The target is a DUF1573 domain-containing protein from Bacteroidota, possibly just one domain of it.

Target sequence: MKKVTLAVALLVVLLATESCRRKGDEKLRNGGLTTEMIKDSTKVEFVETQFAFDTIKQGDKVEHTFVLKNVGDKNLFITNAFGSCGCTVPEYPKEPIPPGKTGEVKVTFNSAGKEGVQQKTVTLTMNTGKRNELLYLNGYIKTDKSE

Its site is a surface of strands, bordered by loops and helices, that mixes polar side chains with a few hydrophobic ones. The binder is a helical minibinder of 94 residues.

Starting sequence: SGFDLNALIEEMRKEPRVRRQFDRLLRRMERLQERMTRLQDQLNEARAQAPERVERIARRIERLAREIARNRERFDRADEQFNRLLNREVRKLQ

This is the structural model for those sequences.
Amino acid sequence: MKKVTLAVALLVVLLATESCRRKGDEKLRNGGLTTEMIKDSTKVEFVETQFAFDTIKQGDKVEHTFVLKNVGDKNLFITNAFGSCGCTVPEYPKEPIPPGKTGEVKVTFNSAGKEGVQQKTVTLTMNTGKRNELLYLNGYIKTDKSE
Amino acid sequence: SGFDLNALIEEMRKEPRVRRQFDRLLRRMERLQERMTRLQDQLNEARAQAPERVERIARRIERLAREIARNRERFDRADEQFNRLLNREVRKLQ
Repeated sequence: MKKVTLAVALLVVLLATESCRRKGDEKLRNGGLTTEMIKDSTKVEFVETQFAFDTIKQGDKVEHTFVLKNVGDKNLFITNAFGSCGCTVPEYPKEPIPPGKTGEVKVTFNSAGKEGVQQKTVTLTMNTGKRNELLYLNGYIKTDKSE
Repeated sequence: SGFDLNALIEEMRKEPRVRRQFDRLLRRMERLQERMTRLQDQLNEARAQAPERVERIARRIERLAREIARNRERFDRADEQFNRLLNREVRKLQ
């Protein structure tokens, strides 16, 4: 009874962990970093936290690169980044940013299906005291009807 | 046409209710991420030292991943709500 139960539990565990990893690998691991790698906090300074794309036509794509600097004395890790919707996609360095060095976060916004005044956000997760920082993309999206 | 759109957006972002809404979402995300890190550490430890616990920890990780995804959707809804308010204010100024 115990031996059979243990064997079944081990098999289920192996299958479950494989499935869990495949479905959410990039999200579940905070960018593949361990607690040991991110336990020391540092400080970050952004050149800017808002980008105005002004007026674009619906369907246009916006690309902008935000620059941040590690102004503390420990390595800076960006452990995760996500846009407020699937239309807003951040790309960020997976390597640590040493003290005094800069990193870049490239954000792509797809305006398809959007119109009017828009604010889109990107949330960055880092080993800083606040941990989460917001970046903004703002502007106006014209449609054929709005001229 | 006689106003600065970016200045309006920045002003409205400072509204206490808006700031509190986004701050709550950020704090919740931080708590969820801390729990995920701890669970991943526990999973790694269990793989090495207590294989019988791996399945239970993996299921907790899966549930937490869904909570994180739901909180991301709340950011989307908060942005959409803010955008609706922005568009109402823009129409008033025209």

All structures and binding outcomes here are computed predictions, and none has been measured. At the start, binder helix 1 lies against target Q50, V117 and N138. Helix 2 runs from target L134 to T35, and helix 3 crosses target F82, S84 and the strand from V117 to T121. Each mutant is made from the best design so far and compared with it. Residues are the binder's unless marked as the target's.

F75W, in helix 3, is expected to give a weaker binder. Either ring rests on target F82, so the larger indole finds no new partner, while Q33 stops packing against target T125. The extra bulk may disturb the fit nearby.

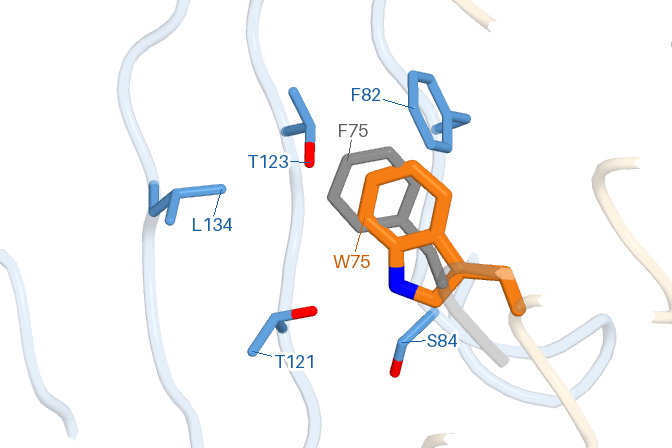
F75W with target F82, S84, T121, T123 and L134, showing the old side chain in gray, the new one in orange and target residues in blue. These views use one predicted model apiece and draw its polar contacts as dashes; some don't hold up in repeat predictions, and the text doesn't count them.

The mutant combining N6D, E62N and F75M is predicted to bind more weakly. In helix 1, D6 turns a glancing contact into a hydrogen bond with target N138. In helix 3, position 62 has no stable partner before or after, and M75 still meets target F82. Losing the aromatic ring may outweigh the new bond, but the effects cannot be separated.

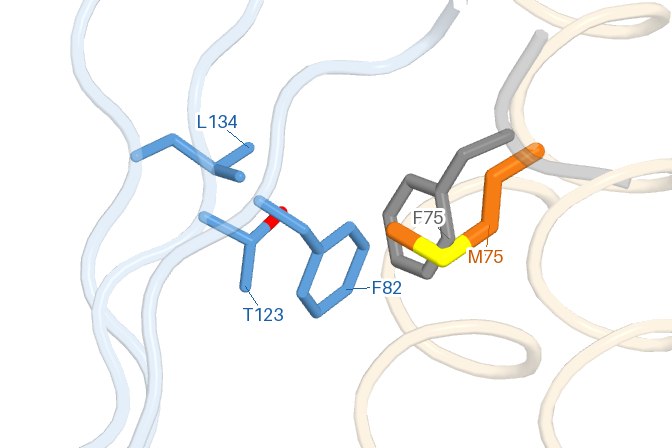
F75M beside target F82, T123 and L134.

With L26M in helix 2, a weaker binder is expected. Leucine lies against target L134, whereas methionine moves to the more polar target T123 and N132. Giving up a match between two hydrophobic side chains probably accounts for the cost.

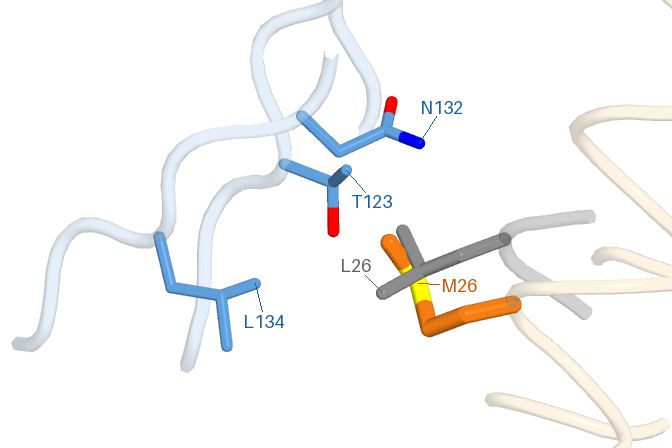
L26M with target T123, N132 and L134.

E30Q, in helix 2, is expected to make a stronger binder and is carried forward. Both side chains lie against target R131, and the packing of Q33 on target T125 and D76 on target C85 is lost. These contacts do not explain the gain, though evidently a neighbouring arginine does not always call for an acid.

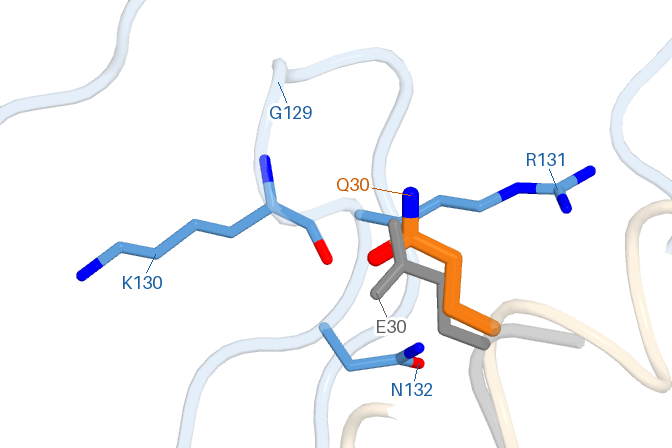
E30Q beside target G129, K130, R131 and N132.

Adding D41H, E55A and A58M to the E30Q design gives a much weaker predicted binder. In helix 2, D41 hydrogen bonds to target T35, but histidine finds no lasting partner, and the binder shifts. Positions 55 and 58 in helix 3 make no consistent contact either way, so the lost bond is the likeliest cause.

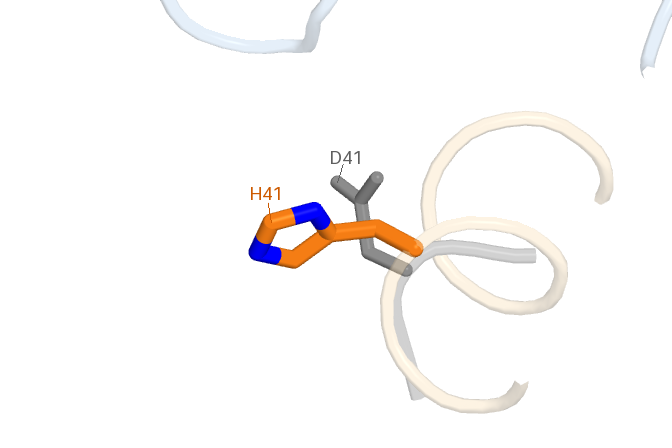
D41H, with the old binder laid onto the new pose and no target residue near enough to draw.

L26Q, M29S and D76T together are expected to weaken binding greatly. Q26 and S29 still touch target L134 and F82, respectively, but now offer polar groups to hydrophobic surfaces. In helix 3, T76 hydrogen bonds to the backbone of target S84. The binder moves, and Q33 loses its bonds to target T125 and N132, which may add to the cost.

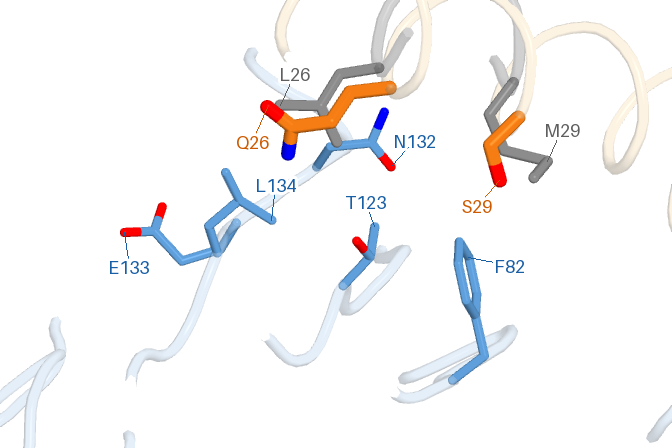
L26Q and M29S with target F82, T123, N132, E133 and L134.

A weaker binder is expected from L43F, E62L and D79E. F43 in helix 2 reaches target L10 and V13, while L62 stays unengaged. In helix 3, the longer E79 keeps hydrogen bonds to target S84 and T121 but drops the one to target Q119. In the altered pose I9 also leaves target V117, so the new hydrophobic contacts apparently fail to cover the losses.

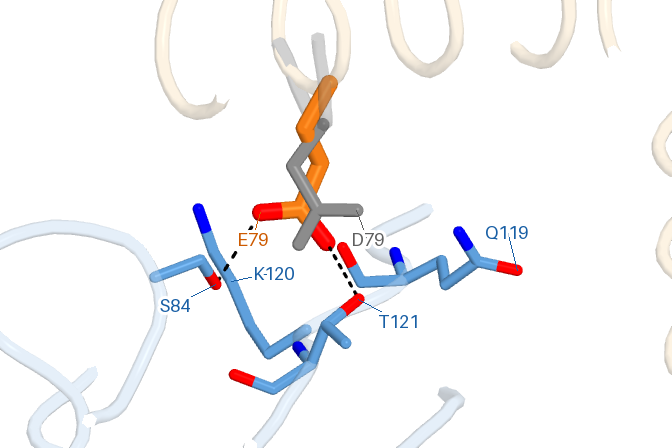
D79E among target S84, Q119, K120 and T121.

The mutant carrying A58L, F75M and N83D, all in helix 3, is expected to be a weaker binder. L58 has no regular partner, and M75 touches target F82 and S84. D83 gains a salt bridge to target K120 but gives up hydrogen bonds to target Q118 and the backbone of target Q119. The binder shifts, breaking R13's bonds to target Q50 and N138. Asparagine may suit this strand because, unlike aspartate, its side chain can donate hydrogen bonds.

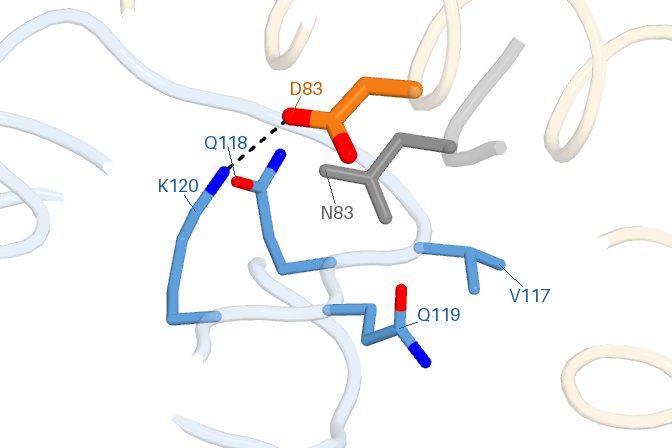
N83D along target V117, Q118, Q119 and K120.

Q40L, L86A and N87T leave predicted binding about the same, and the E30Q design remains the best so far. Position 40 in helix 2 makes no persistent contact in either form. Near the end of helix 3, A86 still touches target V117, and T87 preserves the hydrogen bond to that valine's backbone. Keeping these interactions may be why the mutations are tolerated.

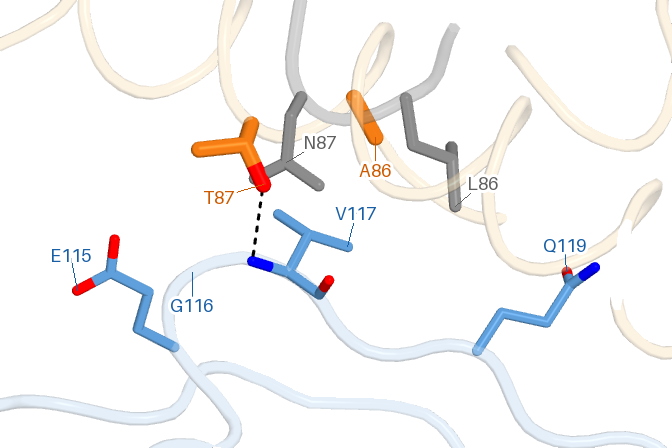
N87T and L86A with target E115, G116, V117 and Q119.

With N6S, Q33E and D41N, the expectation is a much weaker binder. S6 loses what was only a faint contact. In helix 2, E33 exchanges hydrogen bonds to target T125 and N132 for one to target N80, and N41 fails to hold target T35 as the binder moves. Both swaps preserve shape but alter charge, suggesting that this helix needs a particular pattern of donors and acceptors.

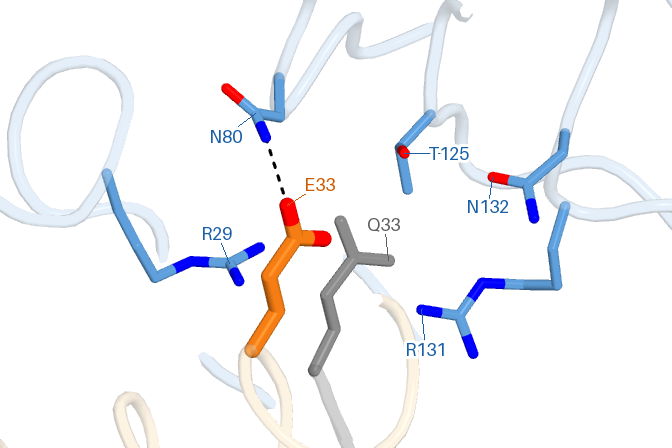
Q33E with target R29, N80, T125, R131 and N132.

N6H, L86F and N87I are predicted to make a far weaker binder. The mutant cannot be placed reliably, so its contacts are unknown. Previously, N6 grazes the target, L86 rests on target V117, and N87 bonds to that residue's backbone. An isoleucine side chain cannot form that bond, and the two new rings may crowd the interface.

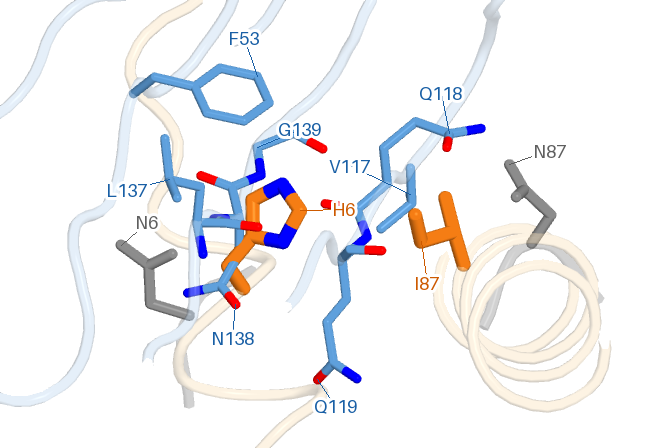
N6H and N87I laid onto the earlier design's pose, with target F53, V117, Q119 and N138 among the residues drawn.

Combining L26E, F82Y and N83G is also expected to give a much weaker binder. E26 hardly reaches target L134, a poor partner for a charge, and G83 loses the bonds to target Q118 and Q119. Glycine may also loosen helix 3. On the same helix, Y82 adds a hydrogen bond to target Q119, apparently too little to compensate in the shifted pose.

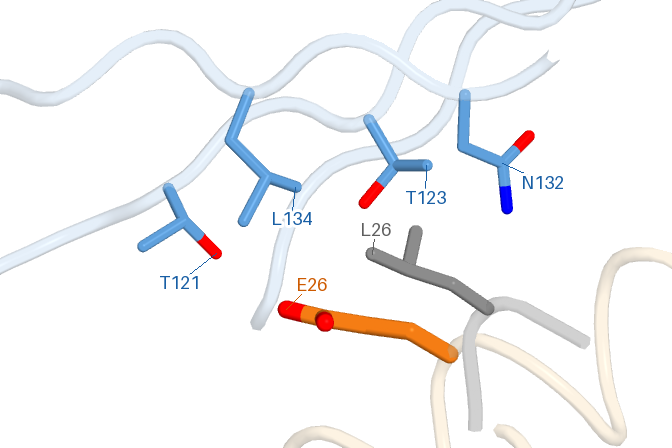
L26E with target T121, T123, N132 and L134.

The mutant with T37V, L43Y and D79Q is expected to be a stronger binder and becomes the best design so far, retaining E30Q. In helix 2, V37 gives up a hydrogen bond but stays nestled among target L33, T34, T35 and I38, a partly hydrophobic patch that may suit valine. Where L43 had no stable contact, Y43 lies against target R21 and bonds to the backbone of target T17 and R21. Q79 keeps contact with target S84 and Q119 but leaves target T121. The binder repositions, and L5 gains target Y140 while R13 loses bonds to target Q50 and N138. No single mutation can be credited.

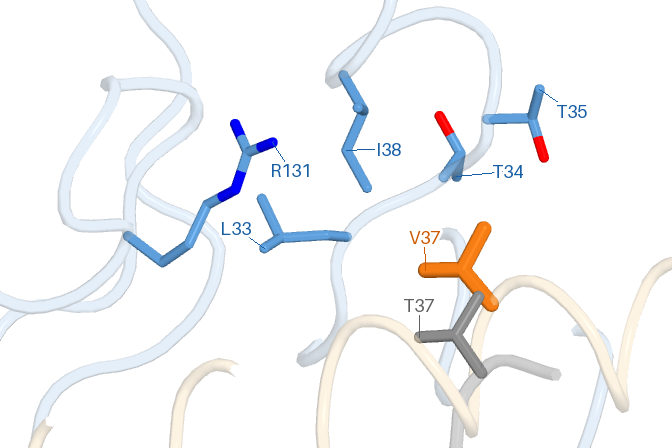
T37V among target L33, T34, T35, I38 and R131.

On this new background, E10A, R72Q and the reversion Q79D give a far weaker predicted binder. A10 in helix 1 loses target Q50. Q72 in helix 3 trades packing against target F82 for a bond to the backbone of target G83. D79 bonds to target S84 and forms a salt bridge with target K120, yet the pose changes and L5 and N6 lose contacts. The lost packing may matter more than the added polar interactions.

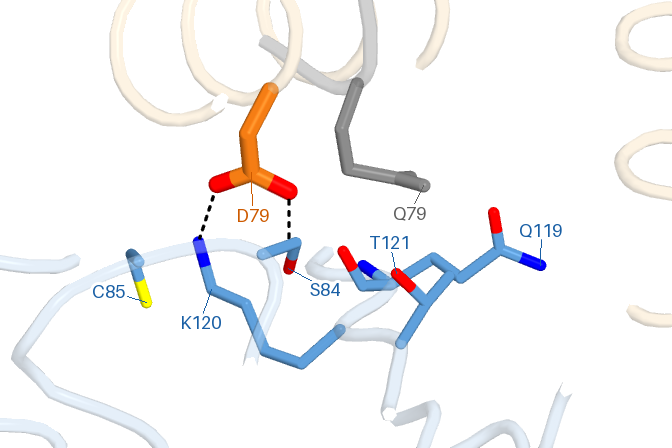
Q79D with target S84, C85, Q119, K120 and T121.

R72I alone is expected to produce a much weaker binder. Isoleucine still touches target F82, and R13 even regains its bond to target Q50, so the contacts leave the drop unexplained. Arginine's reach and flat, charged tip may suit the aromatic ring better than a short branched chain does.

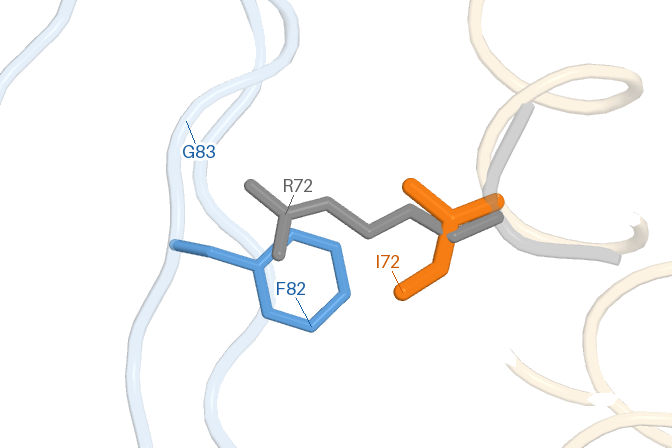
R72I beside target F82 and G83.

A far weaker binder is predicted for Q30A, F82W and N87Y. A30 still touches target R131 but loses the bond to the backbone of target G129. W82 no longer rests on target Q119, and Y87 touches target V117 without bonding to its backbone. The binder shifts, and I9 leaves target V117 and Q119. Lost backbone bonds and oversized rings could both contribute.

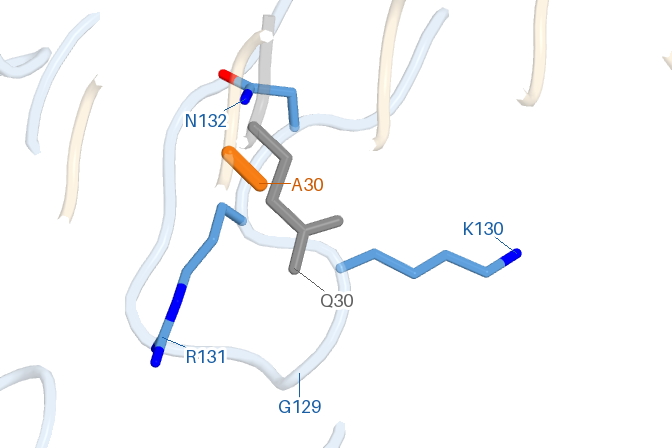
Q30A with target G129, K130, R131 and N132.

I9Y, Q33H and N83H are expected to make binding much weaker. No dependable pose emerges, so only the old contacts can be read. I9 sits against target V117, Q119 and N138, Q33 bonds to target T125 and N132, and N83 bonds to the backbone of target Q119. Placing rings at these positions plausibly disturbs all three helices at once.

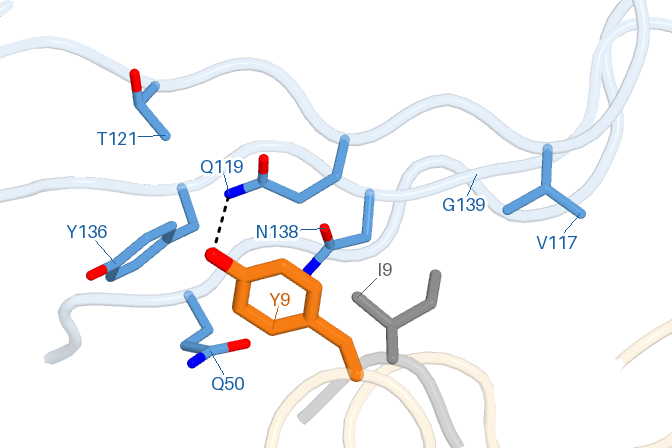
I9Y with target Q50, V117, Q119, T121, Y136, N138 and G139.

The best design overall carries E30Q, T37V, L43Y and D79Q. It is expected to be a much stronger binder than the starting design, and its interface is predicted with confidence.

Final sequence: SGFDLNALIEEMRKEPRVRRQFDRLLRRMQRLQERMVRLQDQYNEARAQAPERVERIARRIERLAREIARNRERFDRAQEQFNRLLNREVRKLQ

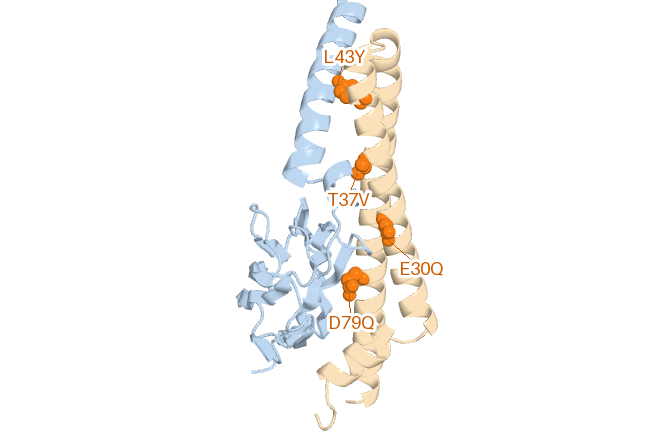
The whole final complex, with the target in pale blue, the binder in pale orange and side chains that differ from the start as orange spheres.

Against this target, the predictions favor modestly sized hydrophobic side chains on the nonpolar patches. L5, I9, L86 and V90 gather around target V117, while L26 and F75 cover target L134. Single mutations support leucine over methionine at 26, phenylalanine over tryptophan at 75, glutamine over glutamate at 30 and, most strongly, arginine over isoleucine at 72, facing target F82.

Around these patches they favor neutral amides that can both donate and accept hydrogen bonds: Q30 and Q33 near target T125 to N132, and Q79, N83 and N87 along target V117 to Q119. Helix 2 does best with V37 and D41 beside target T35 and with Y43 reaching target R21. Apart from Q30, these preferences are inferred from combined mutations.

The predictions argue against larger rings around target V117 and Q119, polar replacements at 26 and 29, acids at 33 and 83, and side chains that give up bonds to the target's backbone. They generally favor preserving the fit of all three helices over adding a salt bridge or hydrogen bond at its expense.